A self-study guide to a minibinder for a DUF6883 domain-containing protein

The target is a DUF6883 domain-containing protein from the Bacteroidota/Chlorobiota group, and the sequence used may be only one domain of it. The binder is a minibinder of 65 residues. Every structure here is a computer model, and every gain, loss or neutral result is a computed estimate, not a measurement.

Target sequence: MKFKFEDIEIPDNKLSGYLLNRNHSVGGHKARYFESLGFDIHNSRLLKDALIKHLNDAKEIDSSENQYGTKIIVRGEILGLNGNYSKIKSVWFIENKENILKFVTAYPNKNDKRTR

Starting binder sequence: QSLAERLLGKSPEEAKKIVAKYIKESGLFEDELETESAFEYLDEVLKSKNQEEGIEKFIAIWLNN

A model of the two together, with the target as the first chain:
């Protein structure tokens, strides 16, 4: 890791309430994606573990600082419960004067070209 | 009026319209999953007690980069 943190925070409601929630107003495309890997609201702890492994294994990490902290983008793979690896992009944030890597979101990484 | 000031106190529907227009005019996201993720974050912010700071973080994480 090119940045320093002492703890990782992935709130359970972030997974079950948004990432795995098909009924979210925007359309639930991410929920369908993670369900295709075997994750759902009943095993969200396994998705948490998979995201932590993805973070620890990833080799493409970009960071940018702003007035509120450091945004960290991780591009790598996630191991599904179906045994398959899939490419994902995950977004994390470290608030100023904190040493906690806070999960923001994750979704499929459709191409190798980096987004902003 | 700043984008942050325009979003403060808006309903989730009103805020999403403002942000969607901003994203479209700025060309920030081509991927619906990025847009979906930004709106999920915004929804959490609009439900929080400290909307002003949350809106500024939302802009910093999603719209200024």
């Amino acid at each position: 890791m090119k940045f320093k943190f002492e703890d990782i925070e992935i709130p359970d409601n972030k997974l079950s309430g948004y990432l795995l929630n098909r009924n979210h107003s925007v359309g639930g495309h991410k929920a369908r994606y993670f369900e295709s890997l075997g994750f759902d609201i009943h095993n969200s702890r396994l998705l948490k573990d998979a995201l932590i492994k993805h973070l620890n294994d990833a080799k493409e990490i970009d960071s940018s600082e702003n007035q509120y902290g450091t945004k960290i983008i991780v591009r790598g793979e996630i191991l599904g419960l179906n045994g398959n690896y899939s490419k994902i992009k995950s977004v994390w944030f470290i608030e100023n004067k904190e040493n906690i890597l806070k999960f923001v979101t994750a979704y499929p990484n459709k191409n190798d070209k980096r987004t902003r | 009026q700043s984008l942050a000031e325009r979003l403060l106190g808006k309903s989730p529907e009103e805020a999403k319209k403002i942000v969607a227009k901003y994203i479209k005019e700025s060309g920030l996201f081509e991927d619906e999953l990025e847009t979906e993720s930004a709106f999920e974050y915004l929804d959490e912010v609009l439900k929080s007690k400290n909307q002003e700071e949350g809106i500024e973080k939302f802009i910093a994480i999603w719209l200024n980069n």

How does the starting design sit? Two of its helices, the third and the fourth, make the modelled contacts. On helix 3, binder Leu33 rests on target His29, Tyr107 and Pro108, while a row of acids faces target lysines: Glu34 pairs with Lys89, Glu40 with Lys30 and Glu44 with Lys14. Binder Glu36 hydrogen-bonds to the target backbone at Gly28 and Lys30, and binder Ser37 hydrogen-bonds to target Lys30 and Thr105. On helix 4, binder Lys57 pairs with target Glu95, Ala60 touches target Asn66, Ile61 covers target Phe93, and Trp62 lies against target Val104 and Thr105. Each round below changes one binder residue in the running best, which at first is this design.

What happens if the acid in the loop just before helix 3 becomes a small neutral residue, p.Asp31Ser? The substitution is predicted to be harmful, and the running best stays as it is. Binder Asp31 makes only a marginal contact with target Lys110, and the model cannot place the serine version reliably. Losing a negative charge near a lysine may contribute, but so slight a contact doesn't fully explain the result.

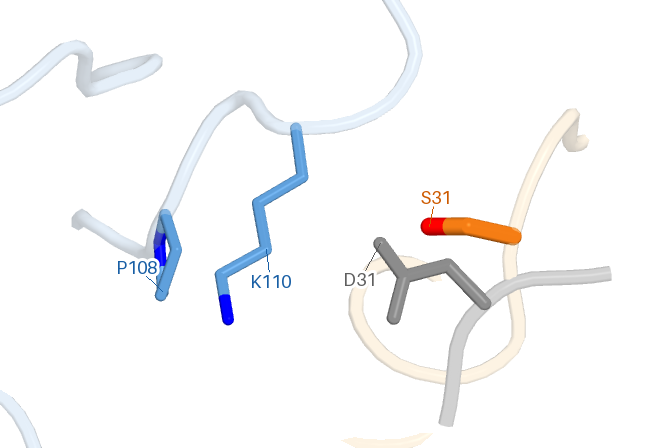
Close-up of p.Asp31Ser, with the old side chain gray, the new one orange, and target residues Pro108 and Lys110 blue. These views use one predicted model apiece and draw its polar contacts as dashes; the discussion ignores those that don't recur across predictions.

Would a large aromatic side chain serve in the middle of helix 3, as in p.Glu36Trp? The predicted effect is negative, so glutamate stays. Binder Glu36 lies against target Val26 and Lys30, and its side chain hydrogen-bonds to the target backbone at Gly28 and Lys30. With tryptophan, no trustworthy placement emerges. A likely reason is that tryptophan cannot supply the negative charge that suits the area around target Lys30.

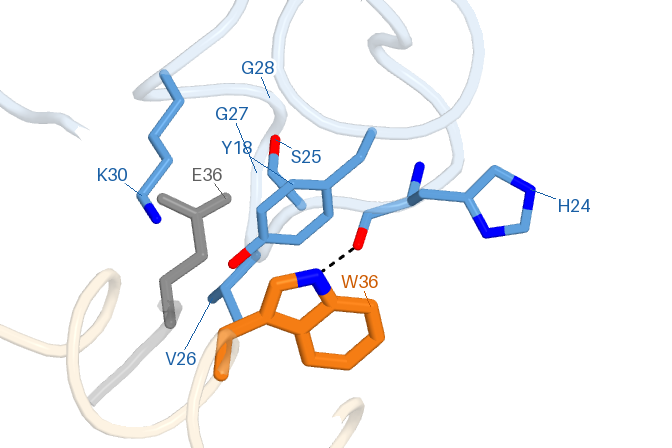
Close-up of p.Glu36Trp, with target residues Tyr18, His24, Ser25, Val26, Gly27, Gly28 and Lys30 drawn.

Next along the helix, can a small polar residue give way to a greasy, branched one, p.Ser37Ile? Predicted affinity falls by a large margin, and the substitution is dropped. Binder Ser37 hydrogen-bonds to target Lys30 and Thr105 and also touches target Tyr107. The isoleucine version has no dependable pose. Its side chain cannot form hydrogen bonds, which probably matters beside these polar partners.

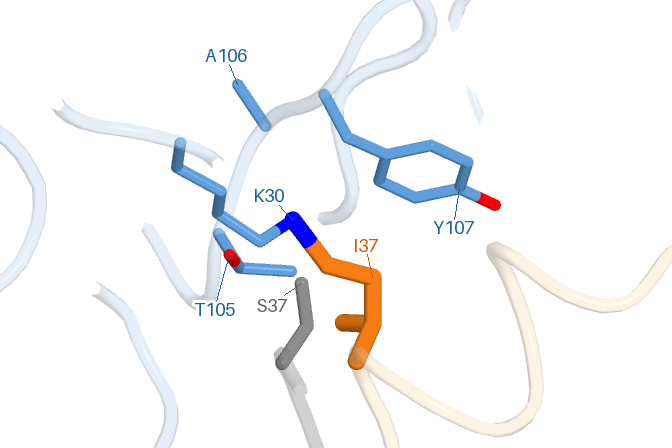
Close-up of p.Ser37Ile, with target residues Lys30, Thr105, Ala106 and Tyr107 drawn.

What does reversing a charge do further down helix 3, in p.Glu40Lys? It is predicted to impair binding badly, and the running best keeps its glutamate. Binder Glu40 forms a salt bridge with target Lys30 and lies against target Tyr18 and His24. The model finds no convincing arrangement for the lysine. The simplest inference is that two positive charges now repel where opposite charges attracted.

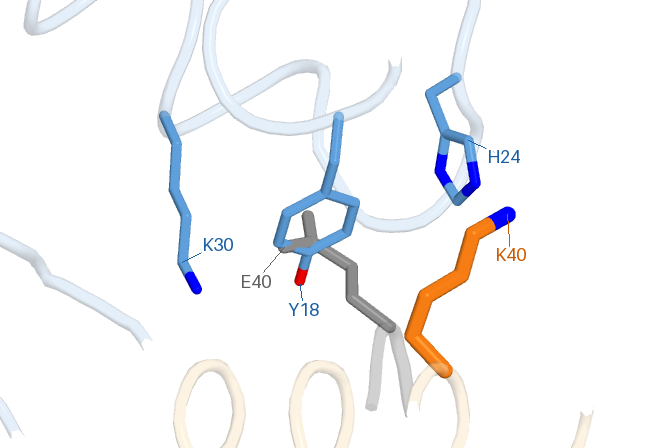
Close-up of p.Glu40Lys, with target residues Tyr18, His24 and Lys30 drawn.

And if a greasy loop residue away from the interface becomes charged, p.Leu28Lys? This one is predicted to be harmless, and with no gain to keep, the running best is unchanged. Neither side chain has a lasting contact with the target. The modelled pose does shift: binder Ala60 and Ile61 gain contacts on helix 4, while Glu34, Ser37 and Glu40 each lose one on helix 3. These changes may roughly cancel.

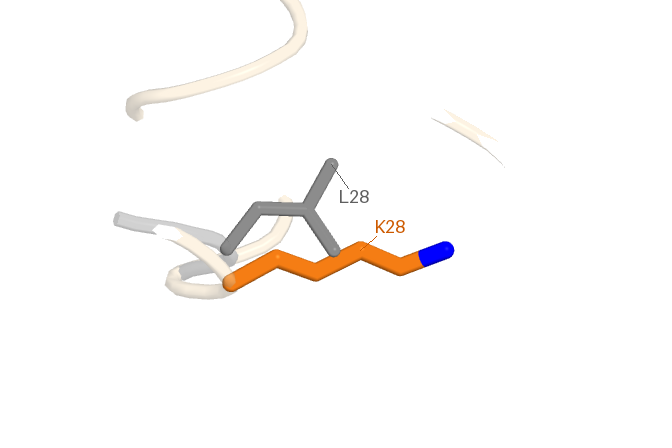
Close-up of p.Leu28Lys, with the old binder laid onto the new pose and no target residue near enough to be drawn.

Is a slimmer greasy residue acceptable at position 37, in p.Ser37Val? The answer is again a predicted loss of affinity, so the serine remains. The side chain in question is the one that hydrogen-bonds to target Lys30 and Thr105, and valine, like isoleucine, cannot do so. The model offers no firm pose for it either, so the missing hydrogen bonds remain an inference.

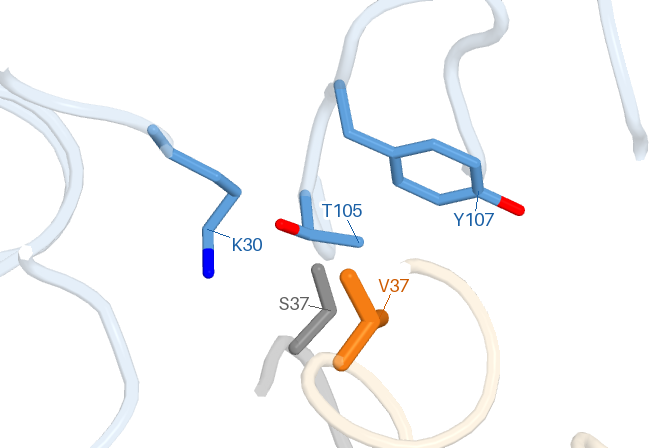
Close-up of p.Ser37Val, with target residues Lys30, Thr105 and Tyr107 drawn.

On helix 4, what follows from swapping a charged residue for a greasy one, p.Lys57Ile? Here the predicted effect is positive, and the substitution enters the running best. Binder Lys57 had a salt bridge with target Glu95 and lay against target Tyr68. Isoleucine gives up the salt bridge but covers target Tyr68, Phe93 and Glu95. Its greasy surface probably suits the aromatic rings of Tyr68 and Phe93. Elsewhere, binder Glu34 gains a salt bridge with target Arg116, which may also help.

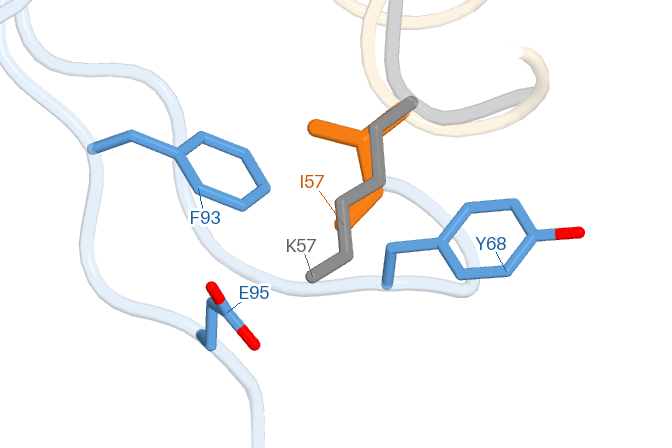
Close-up of p.Lys57Ile, with target residues Tyr68, Phe93 and Glu95 drawn.

Towards the far end of helix 3, can an acid be exchanged for its neutral, polar relative, p.Glu44Asn? Predicted affinity drops sharply, and the glutamate stays. Binder Glu44 forms a salt bridge with target Lys14 and lies against target Tyr18. Asparagine has no charge to offer that lysine, a plausible cause of the loss, although the model does not settle on a position for the new side chain.

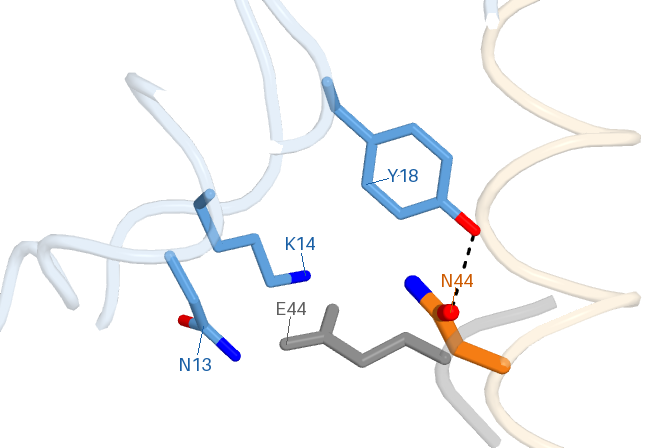
Close-up of p.Glu44Asn, with target residues Asn13, Lys14 and Tyr18 drawn.

What if an aromatic residue keeps its ring but gains a hydroxyl, p.Phe39Tyr? That small addition is predicted to be harmful, and it isn't carried forward. Binder Phe39 touches target Val26, whereas the tyrosine keeps no steady contact with the target. Binder Phe29 and Glu34 also lose their contacts with target Arg116. The added polarity may fit poorly beside a greasy valine.

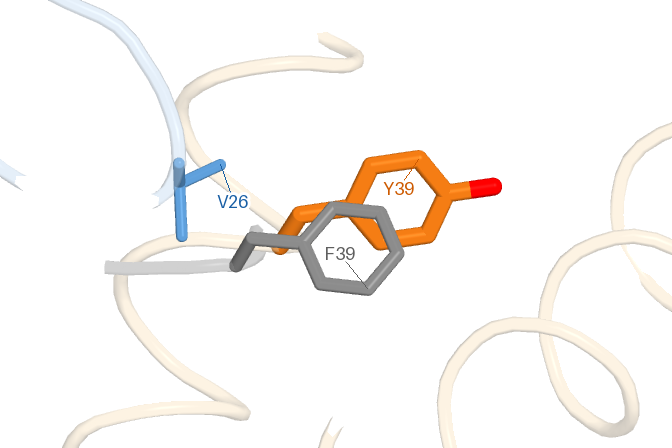
Close-up of p.Phe39Tyr, with target residue Val26 drawn.

Since target Lys30 is close by, does an acid work at position 37, as p.Ser37Asp? The predicted effect is negative, so serine holds its place. The aspartate does form a salt bridge with target Lys30 and hydrogen bonds with target Tyr18 and Thr105. But the pose shifts, and binder Leu33 loses its contacts with target His29 and Tyr107. The new polar contacts apparently don't repay what is lost around them.

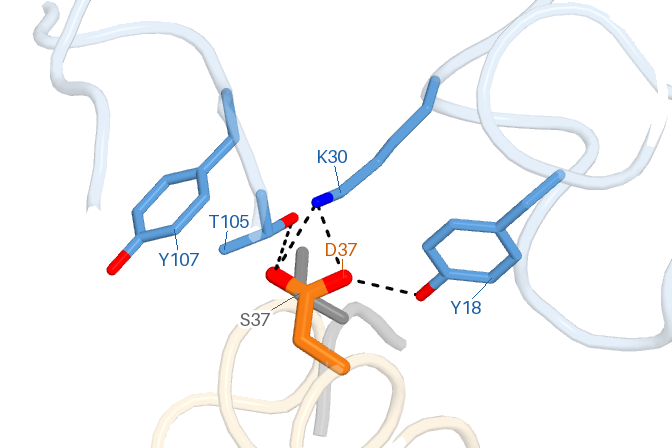
Close-up of p.Ser37Asp, with target residues Tyr18, Lys30, Thr105 and Tyr107 drawn.

Can proline stand in the middle of helix 3, in p.Glu36Pro? It is predicted to impair binding severely, and the running best keeps Glu36. There the glutamate lies against target Val26, Gly28, His29 and Lys30, and hydrogen-bonds to the backbone of the last three and to His29 itself. Proline's side chain has neither charge nor hydrogen-bonding groups to replace this, and the modelled complex is no longer reliable.

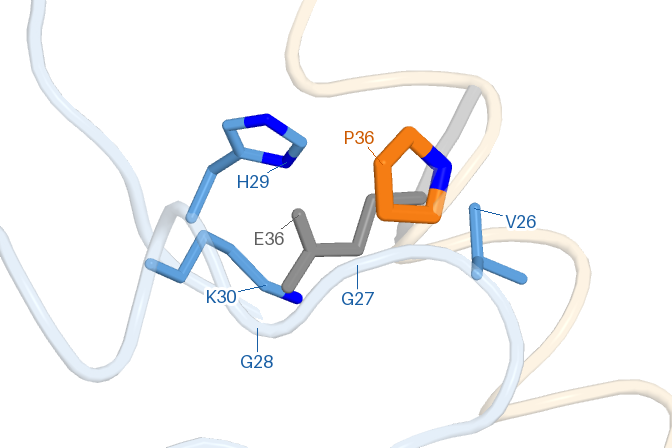
Close-up of p.Glu36Pro, laid onto the earlier design's pose, with target residues Val26, Gly27, Gly28, His29 and Lys30 drawn.

At the start of helix 3, what comes of trading an acid for a greasy residue, p.Glu32Leu? A large predicted loss, and the substitution is set aside. Binder Glu32 only grazes target His29 in the running best, so its contacts don't account for the size of the drop. The leucine version gives no pose firm enough to supply a reason.

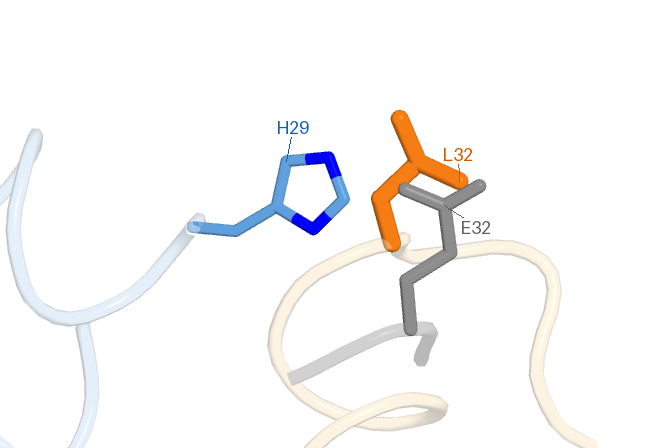
Close-up of p.Glu32Leu, with target residue His29 drawn.

One residue on, how does proline fare in p.Leu33Pro? The computed result is strongly harmful, and leucine is retained. Binder Leu33 covers target His29, Lys30, Tyr107 and Pro108. Proline is smaller and probably cannot cover the same patch, though the model has no dependable placement with which to check this.

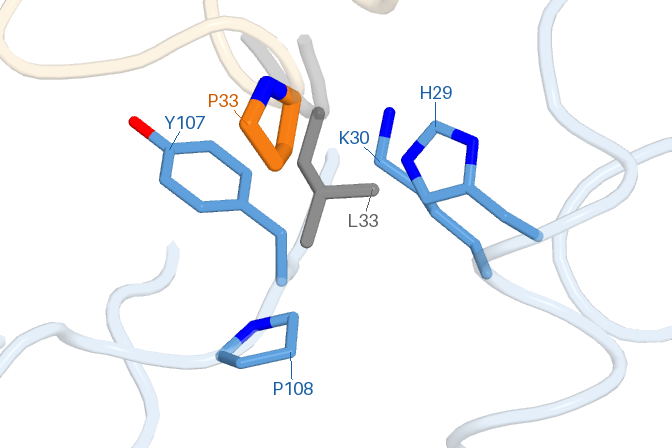
Close-up of p.Leu33Pro, with target residues His29, Lys30, Tyr107 and Pro108 drawn.

Does lengthening an acid by one carbon matter on helix 3, in p.Asp43Glu? It is predicted to be harmless, neither gaining nor losing appreciably, and the aspartate stays in the running best. Binder Asp43 hydrogen-bonds to target Tyr18, while the glutamate hydrogen-bonds to target Ser25 instead. One hydrogen bond replaces another and the charge is the same, which fits a neutral result.

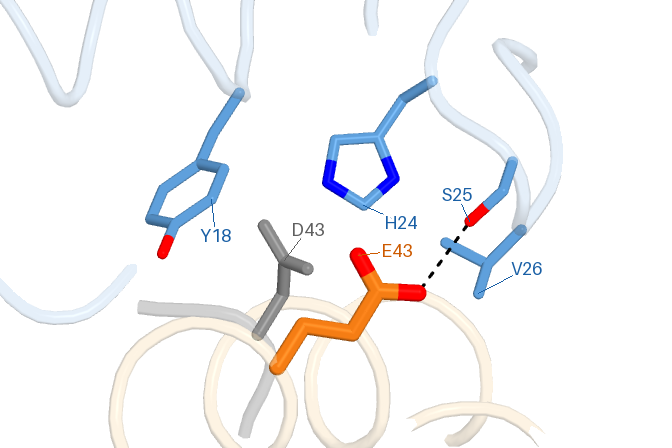
Close-up of p.Asp43Glu, with target residues Tyr18, His24, Ser25 and Val26 drawn.

Back at position 33, what does a larger, aromatic side chain do, p.Leu33Phe? It is predicted to improve binding, and it joins p.Lys57Ile in the running best. The phenylalanine keeps every target contact of the leucine, at His29, Lys30, Tyr107 and Pro108, and adds Lys110. Neighbouring binder Glu32 now touches target His29 and forms a salt bridge with target Lys110. The broader ring probably covers more of this patch.

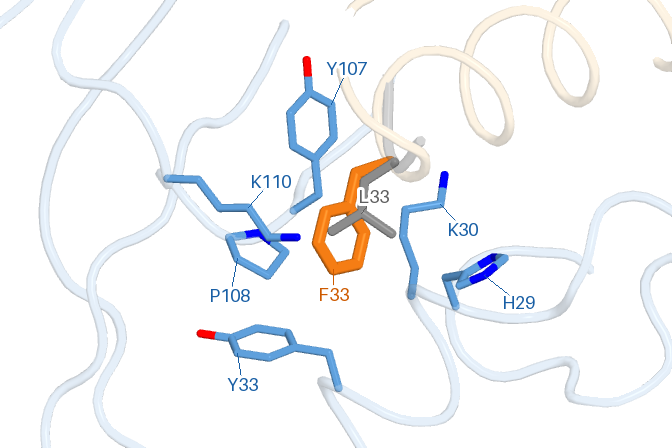
Close-up of p.Leu33Phe, with target residues His29, Lys30, Tyr33, Tyr107, Pro108 and Lys110 drawn.

And on helix 4, what if a very small residue becomes a large aromatic one, p.Ala60Phe? Predicted affinity rises, and the running best takes up the substitution. Binder Ala60 touched only target Asn66. The phenylalanine reaches across target Ser64, Glu65, Asn66, Lys71 and Phe93. Its size is the likeliest reason, since it covers strand surface that alanine is too small to reach.

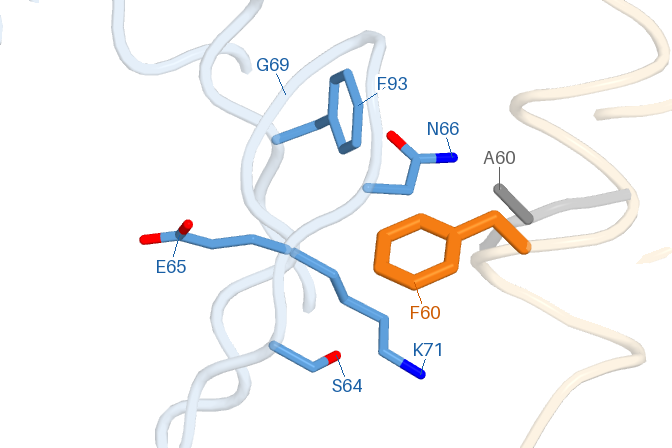
Close-up of p.Ala60Phe, with target residues Ser64, Glu65, Asn66, Gly69, Lys71 and Phe93 drawn.

The overall best is therefore the starting design with p.Lys57Ile, p.Leu33Phe and p.Ala60Phe, and it is predicted to bind far better than the start.

Final binder sequence: QSLAERLLGKSPEEAKKIVAKYIKESGLFEDEFETESAFEYLDEVLKSKNQEEGIEIFIFIWLNN

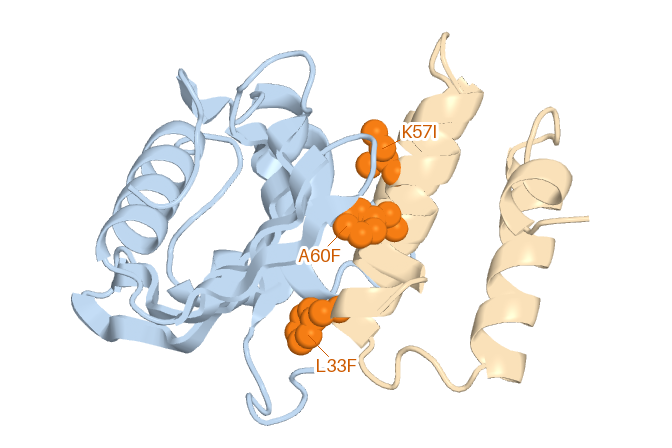
The whole final complex, with the target pale blue, the binder pale orange, and the side chains that differ from the start shown as orange spheres.

What does this target want from a binder? The predictions favor a broad greasy side chain at position 33, over target His29, Tyr107 and Pro108: phenylalanine does better than leucine, and proline does much worse. On helix 4 they favor greasy residues over target Tyr68 and Phe93, with isoleucine at 57 and phenylalanine at 60, each supported by a single substitution. Along helix 3 they favor keeping the acids that face the target's basic residues. Glu36, Glu40 and Glu44 all lose predicted affinity when replaced, and position 43 accepts either acid. Glu32 also seems worth keeping, though the reason is less clear. Position 37 is best left as serine, since isoleucine, valine and aspartate are all predicted to be worse. What to avoid, then, is a positive charge facing target Lys30, a greasy residue in place of Ser37, and proline at 33 or 36. Whether the final design really binds remains unknown.